Designing a minibinder against an ArsR family regulator from Desulfovibrio

The surface covered by the binder was a largely helical patch on an ArsR family transcriptional regulator from Desulfovibrio, formed by neighbouring helices and the short stretch of chain between them. It presented leucine, valine and alanine side chains among small polar residues. All structures and binding effects described here were predicted by computation, and none was measured.

The target sequence, possibly one domain of the protein, was: MSFQTVLAEDRRLCILRLLSGSPGREANHYVLKTALQSLGHAVSHDVVKGDLAWLDAQGLVATSDKSDVTVATLRAYGQDVADGVASVPGVKRPMPGE

The starting design, a 94-residue minibinder, was: DKKGFKKIKIKLEVLKILIRVGLLSAESVLALLEKIKEYIEEEELSEEEWEEIIEDLRDLIKEANESKASPEAREILKKYLEKFKEMEKEYKKQ

Computed backbone of the complex, before any changes:
Amino acid sequence: MSFQTVLAEDRRLCILRLLSGSPGREANHYVLKTALQSLGHAVSHDVVKGDLAWLDAQGLVATSDKSDVTVATLRAYGQDVADGVASVPGVKRPMPGE
Amino acid sequence: DKKGFKKIKIKLEVLKILIRVGLLSAESVLALLEKIKEYIEEEELSEEEWEEIIEDLRDLIKEANESKASPEAREILKKYLEKFKEMEKEYKKQ
Repeated sequence: MSFQTVLAEDRRLCILRLLSGSPGREANHYVLKTALQSLGHAVSHDVVKGDLAWLDAQGLVATSDKSDVTVATLRAYGQDVADGVASVPGVKRPMPGE
Repeated sequence: DKKGFKKIKIKLEVLKILIRVGLLSAESVLALLEKIKEYIEEEELSEEEWEEIIEDLRDLIKEANESKASPEAREILKKYLEKFKEMEKEYKKQ
């Protein structure tokens, strides 16, 4: 598994966890990008939007685009993955106490 | 027109989220608050905007205490609350 793949899997877990703590379990990609930077994932807006589209395709989040702003909302399946109750290839499994 | 203030609000929202999910670290608090300070120093904030930032930071401290964030992270939040209150006071003297 490449270093880039490991980083992407961790970043996607971070996104799910961030959404779980967001009001209404949703956040726009600007908020997510800023939060990800705080967690060690300094990536472009396009990378964040790409992760959100990928997570949407897996049924973990729902996305909405308006005026170049992507809003993601956590689905129940996405919450299960964030909690470690379920697993999806491409998302890092949370460690106990994370 | 208030791009600096919007950036401040985003960082305050990120701090709130990190507290709620238990991911707030001393390093993250310091980095986010220092960036907020930079925007405050560059931006000419209205009285209303100052009040909003101060109240948001008070709310963050309350939430950090309730979620039992690390003592170090909580202390940094309190230090910056006092720092921003001093900056508001100095702004008002002008």

The binder's first helix supplied most of the initial contacts. Its I10 lay against target V31 and T34, V14 against T34 and A35, I17 against L18 and S22, L18 against L39, and R20 against G21. Binder L23, in the following loop, touched target R17 and L39, while binder S28, in the second helix, hydrogen-bonded to the backbone of target S38. Every substitution below was made in the binder, and each variant was compared with the working design, the best obtained up to that point.

The first variant, L18A, shortened the binder leucine that rested on target L39. If this substitution were made, binding would probably be severely compromised. No reliable bound arrangement emerged, and the starting design was kept. Two leucines in contact bury a good deal of nonpolar surface, and alanine's lone methyl group was presumably too short to reach its partner.

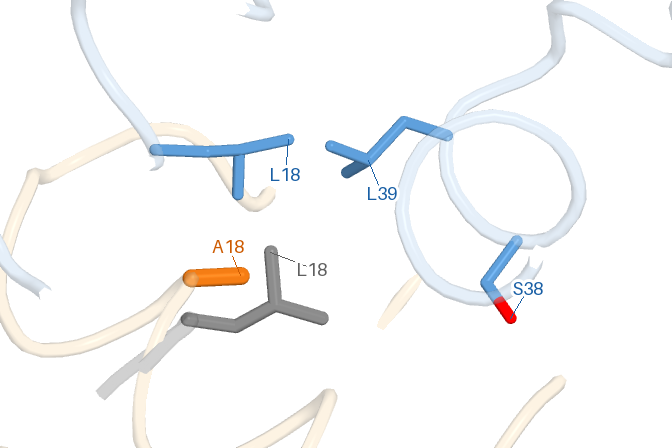
Binder L18A is shown near target L18, S38 and L39, with the old side chain in gray, the new one in orange and target residues in blue. The close-ups each come from a single predicted structure, whose polar contacts are dashed; the description keeps to bonds found in a majority of the models.

V14A trimmed the first-helix valine facing target T34 and A35. In this model, it appeared to leave the binder better at binding the target, and the variant became the working design. Alanine kept both contacts while its neighbours adjusted: binder I10 exchanged target T34 for Y30, binder E13 reached target V31, and binder L18 added target A35. A smaller side chain may have let the two helices settle together more comfortably.

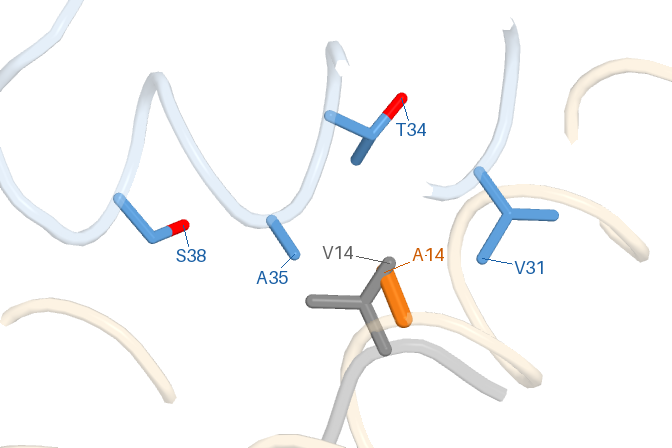
Binder V14A is shown with target V31, T34, A35 and S38.

E13Q, I17L and S28R were introduced together. Binder E13 had lain against target V31 and I17 against target L18 and S22, while S28 now only grazed target S38. Within the binder, these changes were predicted to decrease its affinity for the target sharply. The complex could not be modelled with confidence, and the set was dropped. Altered branching at position 17 or a bulky arginine at 28 could have spoiled the fit, but their effects could not be separated.

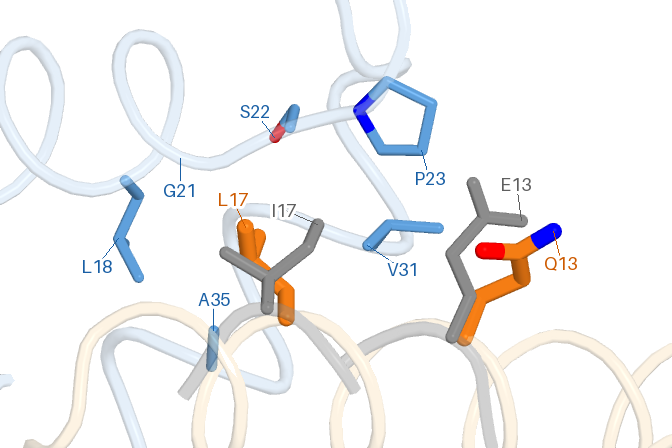
Binder I17L and E13Q are shown with target L18, G21, S22, P23, V31 and A35.

L23M replaced the loop leucine that touched target L39. With this substitution, binding would probably be improved, so it was carried forward. Methionine touched the same residue, and the contacts offered no clear explanation. Its unbranched, flexible side chain may simply have fitted the nonpolar surface more easily.

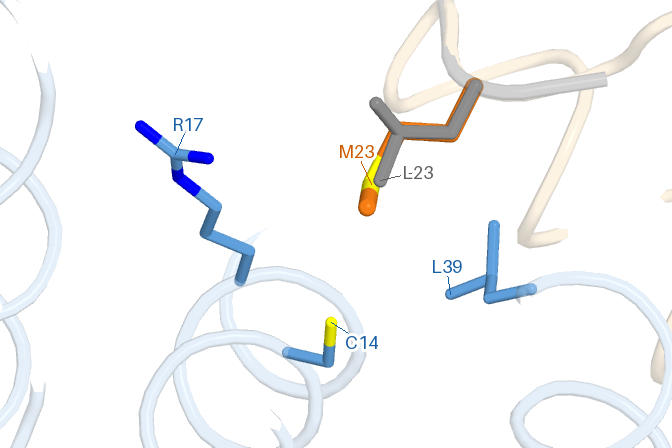
Binder L23M is shown with target C14, R17 and L39.

I10N put a polar amide in place of the isoleucine lying against target Y30 and V31. The modelled binder appeared much worse at binding the target, and isoleucine stayed. Asparagine kept V31 but lost Y30, although binder R20 regained contact with target G21. Nonpolar contact had probably been surrendered with no hydrogen bond to compensate.

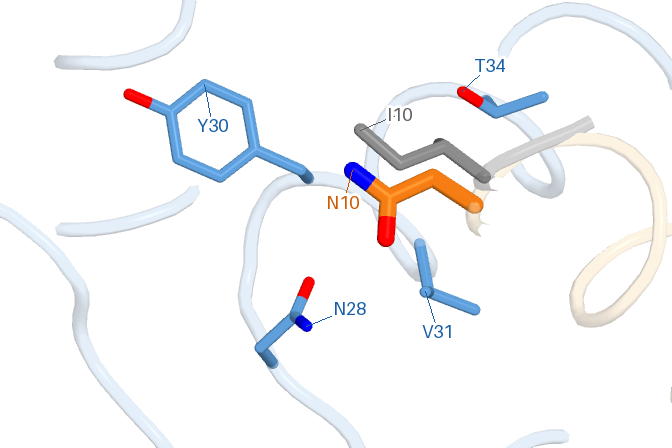
Binder I10N is shown with target N28, Y30, V31 and T34.

K11R exchanged one positive side chain for another at a first-helix position that only brushed target T34. The change increased the binder's predicted affinity and joined the working design. Arginine was just as marginally engaged with T34, so the contacts did not account for the gain.

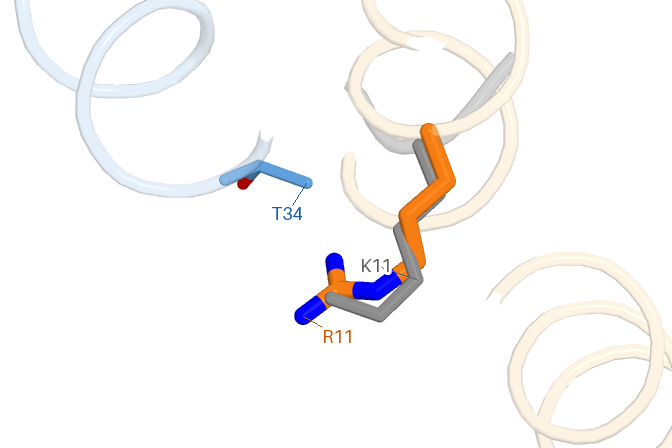
Binder K11R is shown beside target T34.

I10N was then tried in the design containing R11, where the isoleucine still touched target Y30 and V31. If it were made here, binding would probably be compromised, and it was not retained. Asparagine again held only V31, and binder V21 lost a contact with target L18. As before, the amide seemed to have found no polar partner to repay the lost packing.

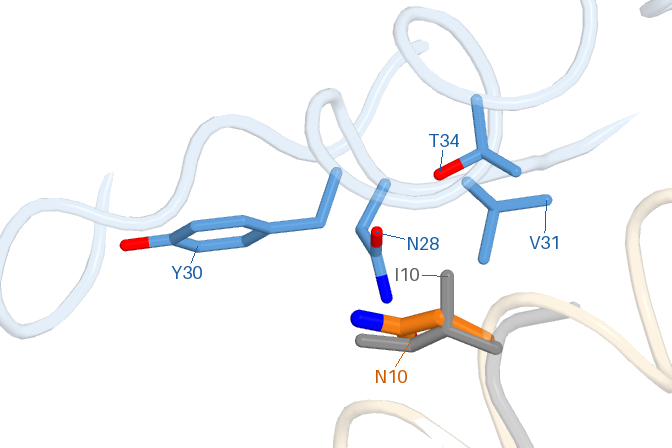
Binder I10N, in the design containing R11, is shown with target N28, Y30, V31 and T34.

The next variant combined K2L, I10N and R20N. Binder K2, near the amino terminus, had no persistent target contact, I10 lay against target Y30 and V31, and R20 skimmed target G21, S22 and P23. In this model, the combination appeared to leave the binder better at binding the target, and all three substitutions were adopted.

Binder L2 now rested on target Y30. Binder N10 touched Y30 and V31 and formed hydrogen bonds to T34 and the backbone of V31, while binder N20 lay against target G21 and hydrogen-bonded to its backbone. Asparagine at position 10 had thus found the partners it lacked when introduced alone. Leucine against the tyrosine ring may have helped to position it, but no single substitution could be given the credit.

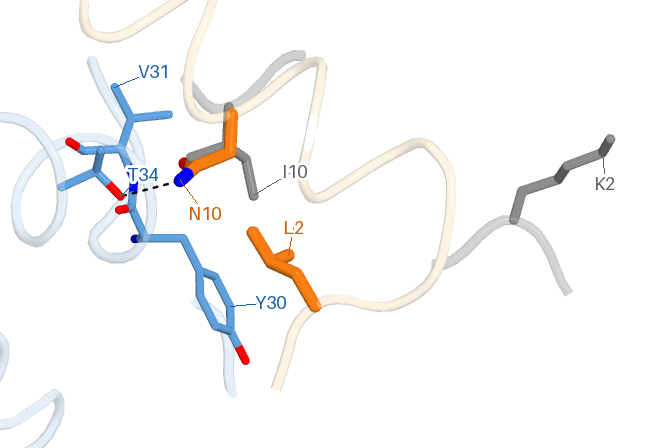
Binder I10N and K2L are shown with target Y30, V31 and T34.

A14V, K16L and L18F all fell in the first helix. Binder A14 had faced target T34 and A35, K16 had grazed target P23, and L18 had touched target A35 and L39. Together, the changes were predicted to decrease affinity, and they were set aside. Each new residue made more contact: valine added target V31, leucine settled on P23, and phenylalanine added target L18 and S38. Binder I17 also reached target G21, and binder M23 reached target R17. However, binder N10 lost target Y30, binder V21 lost target L18, and the hydrogen bond from binder S28 disappeared. The extra bulk may have displaced the helix, consistent with the earlier preference for alanine at position 14.

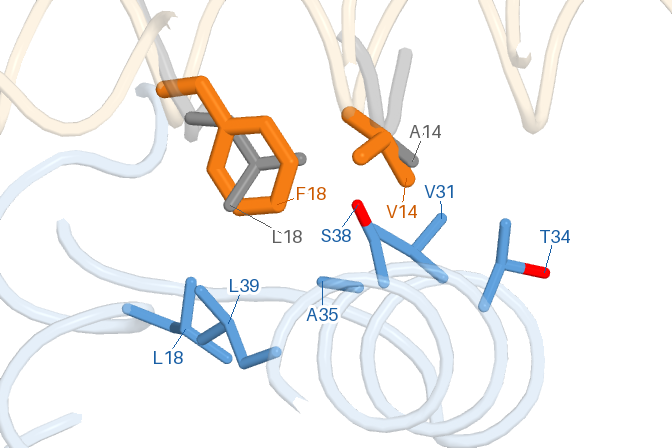
Binder L18F and A14V are shown with target L18, V31, T34, A35, S38 and L39.

S28Q lengthened the second-helix residue that hydrogen-bonded to the backbone of target S38. Were it made, binding would probably be compromised, so serine was kept. Glutamine preserved the bond, and new contacts appeared between binder D1 and target H45, the two L18 residues, and binder M23 and target R17. Binder N20, though, no longer packed against target G21. Accommodating a longer side chain at the same backbone group may have shifted the binder unfavorably.

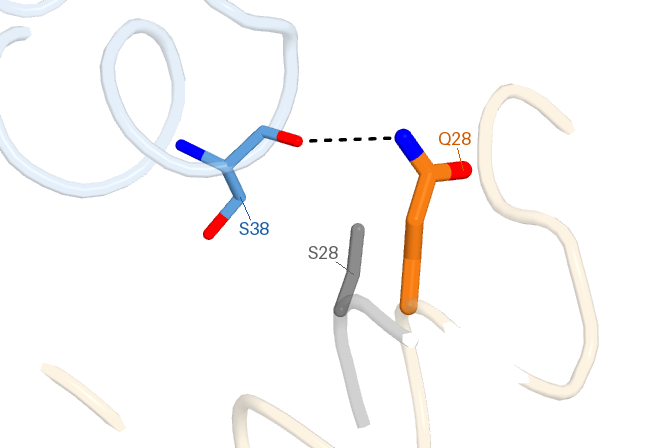
Binder S28Q is shown beside target S38.

E13D removed one methylene group from the glutamate lying against target V31. In this model, it appeared to leave the binder no better or worse at binding, and the working design stood. Aspartate still touched V31, although binder N10 lost target Y30. The position seemed to tolerate either length of acidic side chain.

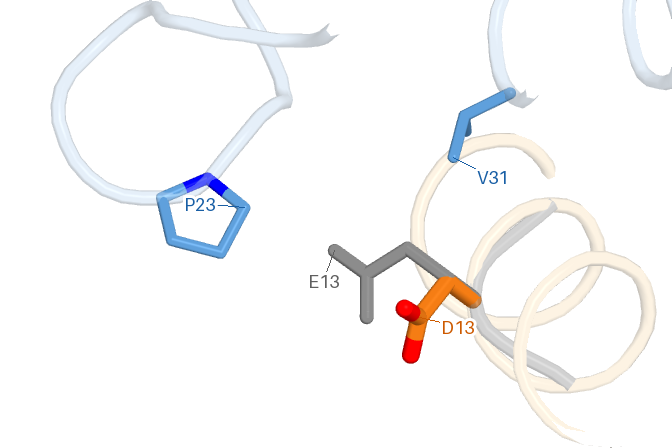
Binder E13D is shown with target P23 and V31.

A73I enlarged a fourth-helix residue that made no lasting contact with the target. Within the binder, this change decreased predicted affinity, and it was discarded. Isoleucine did not touch the target either, yet the interface shifted. Binder L18 and M23 gained target L18 and R17 respectively, while binder N20 and V21 lost packing contacts and S28 lost its hydrogen bond. Any effect was presumably indirect, perhaps through the packing of the binder's own helices.

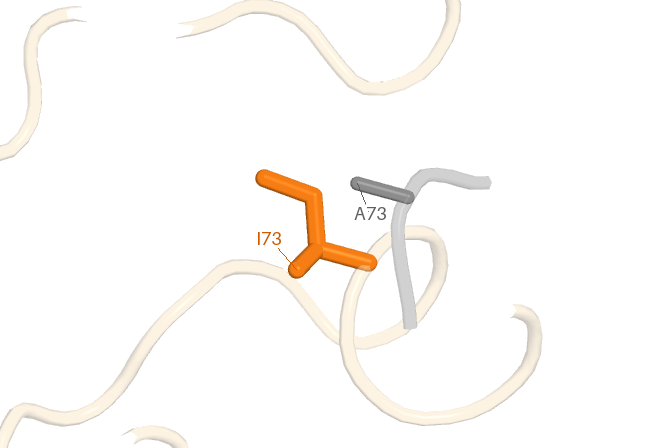
Binder A73I is shown, with no target residue close enough to be drawn.

E13D was next combined with I17F and L32I. Binder E13 had touched target V31, I17 had lain against target L18 and S22, and L32, in the second helix, had only brushed target T34 and S38. If these substitutions were made, binding would probably be greatly compromised. No dependable complex was obtained, and none of them was kept. Since E13D alone had been tolerated, suspicion fell on the other two, particularly the large aromatic ring in the space that isoleucine had occupied.

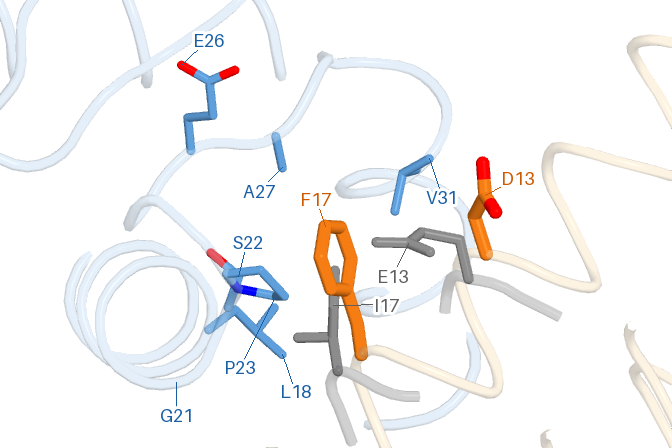
Binder I17F and E13D are shown with target L18, G21, S22, P23, E26, A27 and V31.

S46T added a methyl group to a loop serine with no regular target contact. The modelled binder appeared about as good at binding as before, and serine remained. Threonine also stayed clear of the target, as would be expected of a conservative exchange away from the interface.

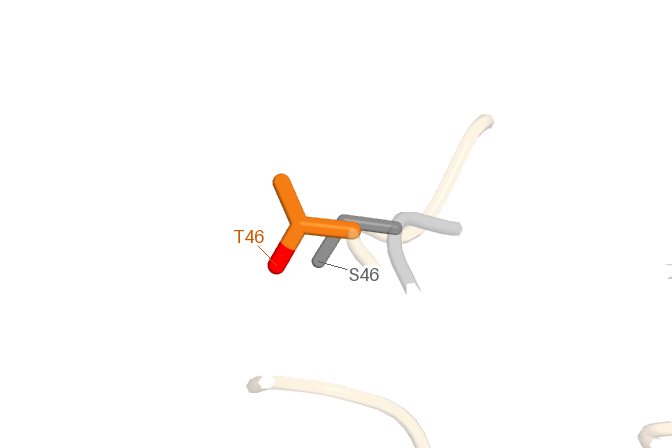
Binder S46T is shown, with no target residue near enough to appear.

Another variant joined E13D with L15V and K16L in the first helix. Binder E13 had touched target V31, L15 had no stable target contact, and K16 had grazed target P23. These changes increased the binder's predicted affinity, and all three entered the working design. The contacts were essentially unchanged and did not explain the gain. E13D had been neutral alone, which pointed tentatively to the other two substitutions or to the combination. A leucine might suit the nonpolar proline ring better than a lysine, but that contact remained slight.

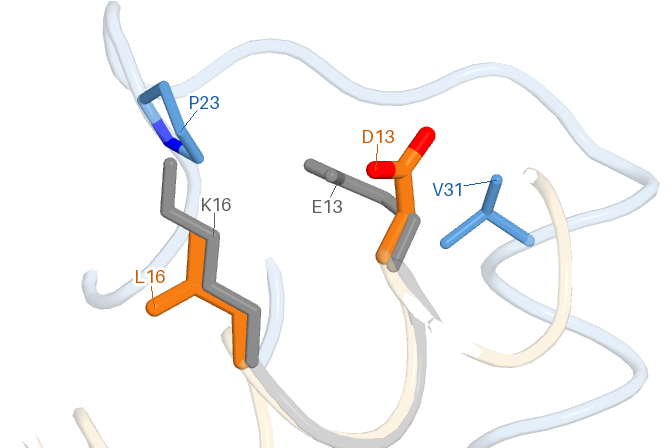
Binder E13D and K16L are shown with target P23 and V31.

L2I, L18K and S28Y altered three separate parts of the interface. Binder L2 had rested on target Y30, L18 had touched target A35 and L39, and S28 had hydrogen-bonded to the backbone of target S38. With these substitutions, binding would probably be badly compromised. The variant had no trustworthy bound position and was abandoned. Placing a charge against a nonpolar patch is costly, making L18K a plausible cause, although a tyrosine in place of the small serine could also have interfered.

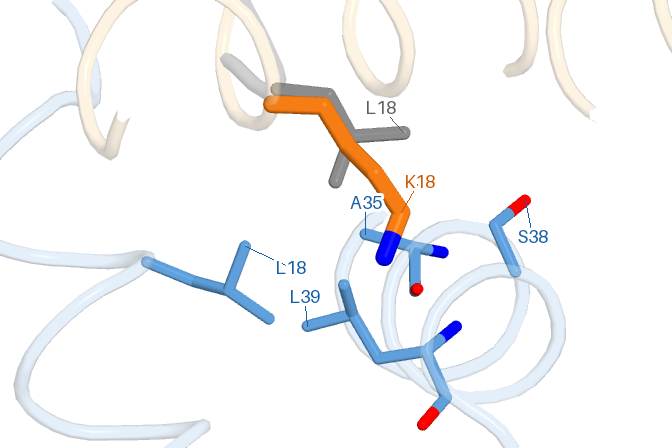
Binder L18K is shown near target L18, A35, S38 and L39, with the variant superimposed on the earlier design's pose.

D13E, A14R and V21T were made together. Binder D13 had lain against target V31, A14 against target T34 and A35, and V21 against target L18. In this model, the set appeared to leave the binder far worse at binding the target. No convincing complex formed, and the working design was unchanged. Glutamate had served at position 13 before, so the likelier causes were a long, charged arginine in alanine's confined space or a threonine hydroxyl against the target leucine.

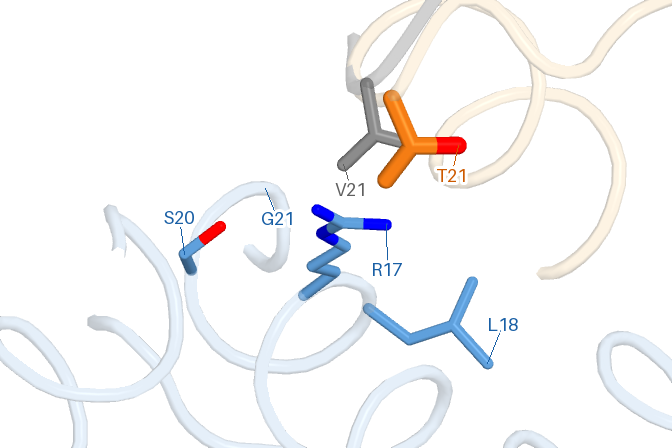
Binder V21T is shown near target R17, L18, S20 and G21, with the variant overlaid on the earlier design's pose.

A14L enlarged the binder alanine facing target T34 and A35 without adding a charge. This change was predicted to decrease affinity sharply, and alanine was retained. The binder could no longer be placed on the target with confidence. Alongside the results for valine and arginine, this suggested that position 14 had little room, even for a nonpolar side chain.

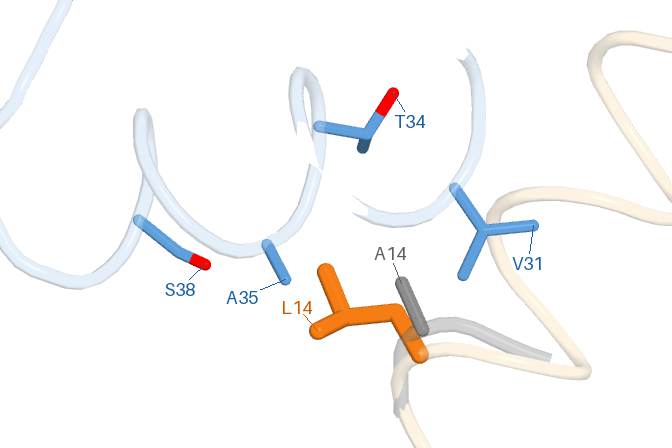
Binder A14L is shown with target V31, T34, A35 and S38.

The best design overall was the one established by E13D, L15V and K16L, which also carried K2L, I10N, K11R, V14A, R20N and L23M. Its interface was modelled with confidence, and it was predicted to bind far better than the starting design.

Its sequence was: DLKGFKKIKNRLDAVLILINVGMLSAESVLALLEKIKEYIEEEELSEEEWEEIIEDLRDLIKEANESKASPEAREILKKYLEKFKEMEKEYKKQ

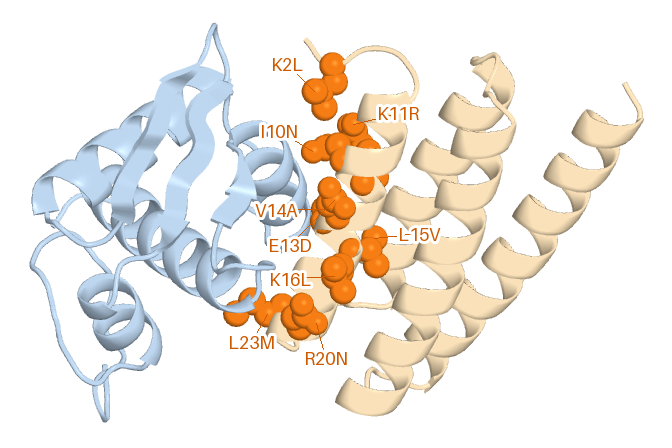
The whole final complex is shown with the target in pale blue, the binder in pale orange and the side chains that differ from the start as orange spheres.

The predictions favored a binder whose first helix lay close against the target, with a small alanine at position 14 opposite target T34 and A35. Around it, medium-sized nonpolar side chains covered the target's leucines: binder L18 on target A35 and L39, binder I17 and V21 on target L18, and a flexible binder M23 on target L39 and R17. Of these, positions 14, 18 and 23 were tested singly, whereas the evidence for 17 and 21 came only from combinations.

Short polar side chains were favored where they could hydrogen-bond, with binder N20 and S28 meeting the backbone at target G21 and S38. Binder N10 bonded to target V31 and T34, but was favored only when accompanied by N20 and by the L2 that covered target Y30. Position 13 accepted either acidic residue against target V31. The predictions argued against bulk at position 14, truncation of binder L18, longer side chains at 28 and enlargement of binder A73. Less certainly, they also argued against replacing binder I17 or placing a charge against target A35 and L39.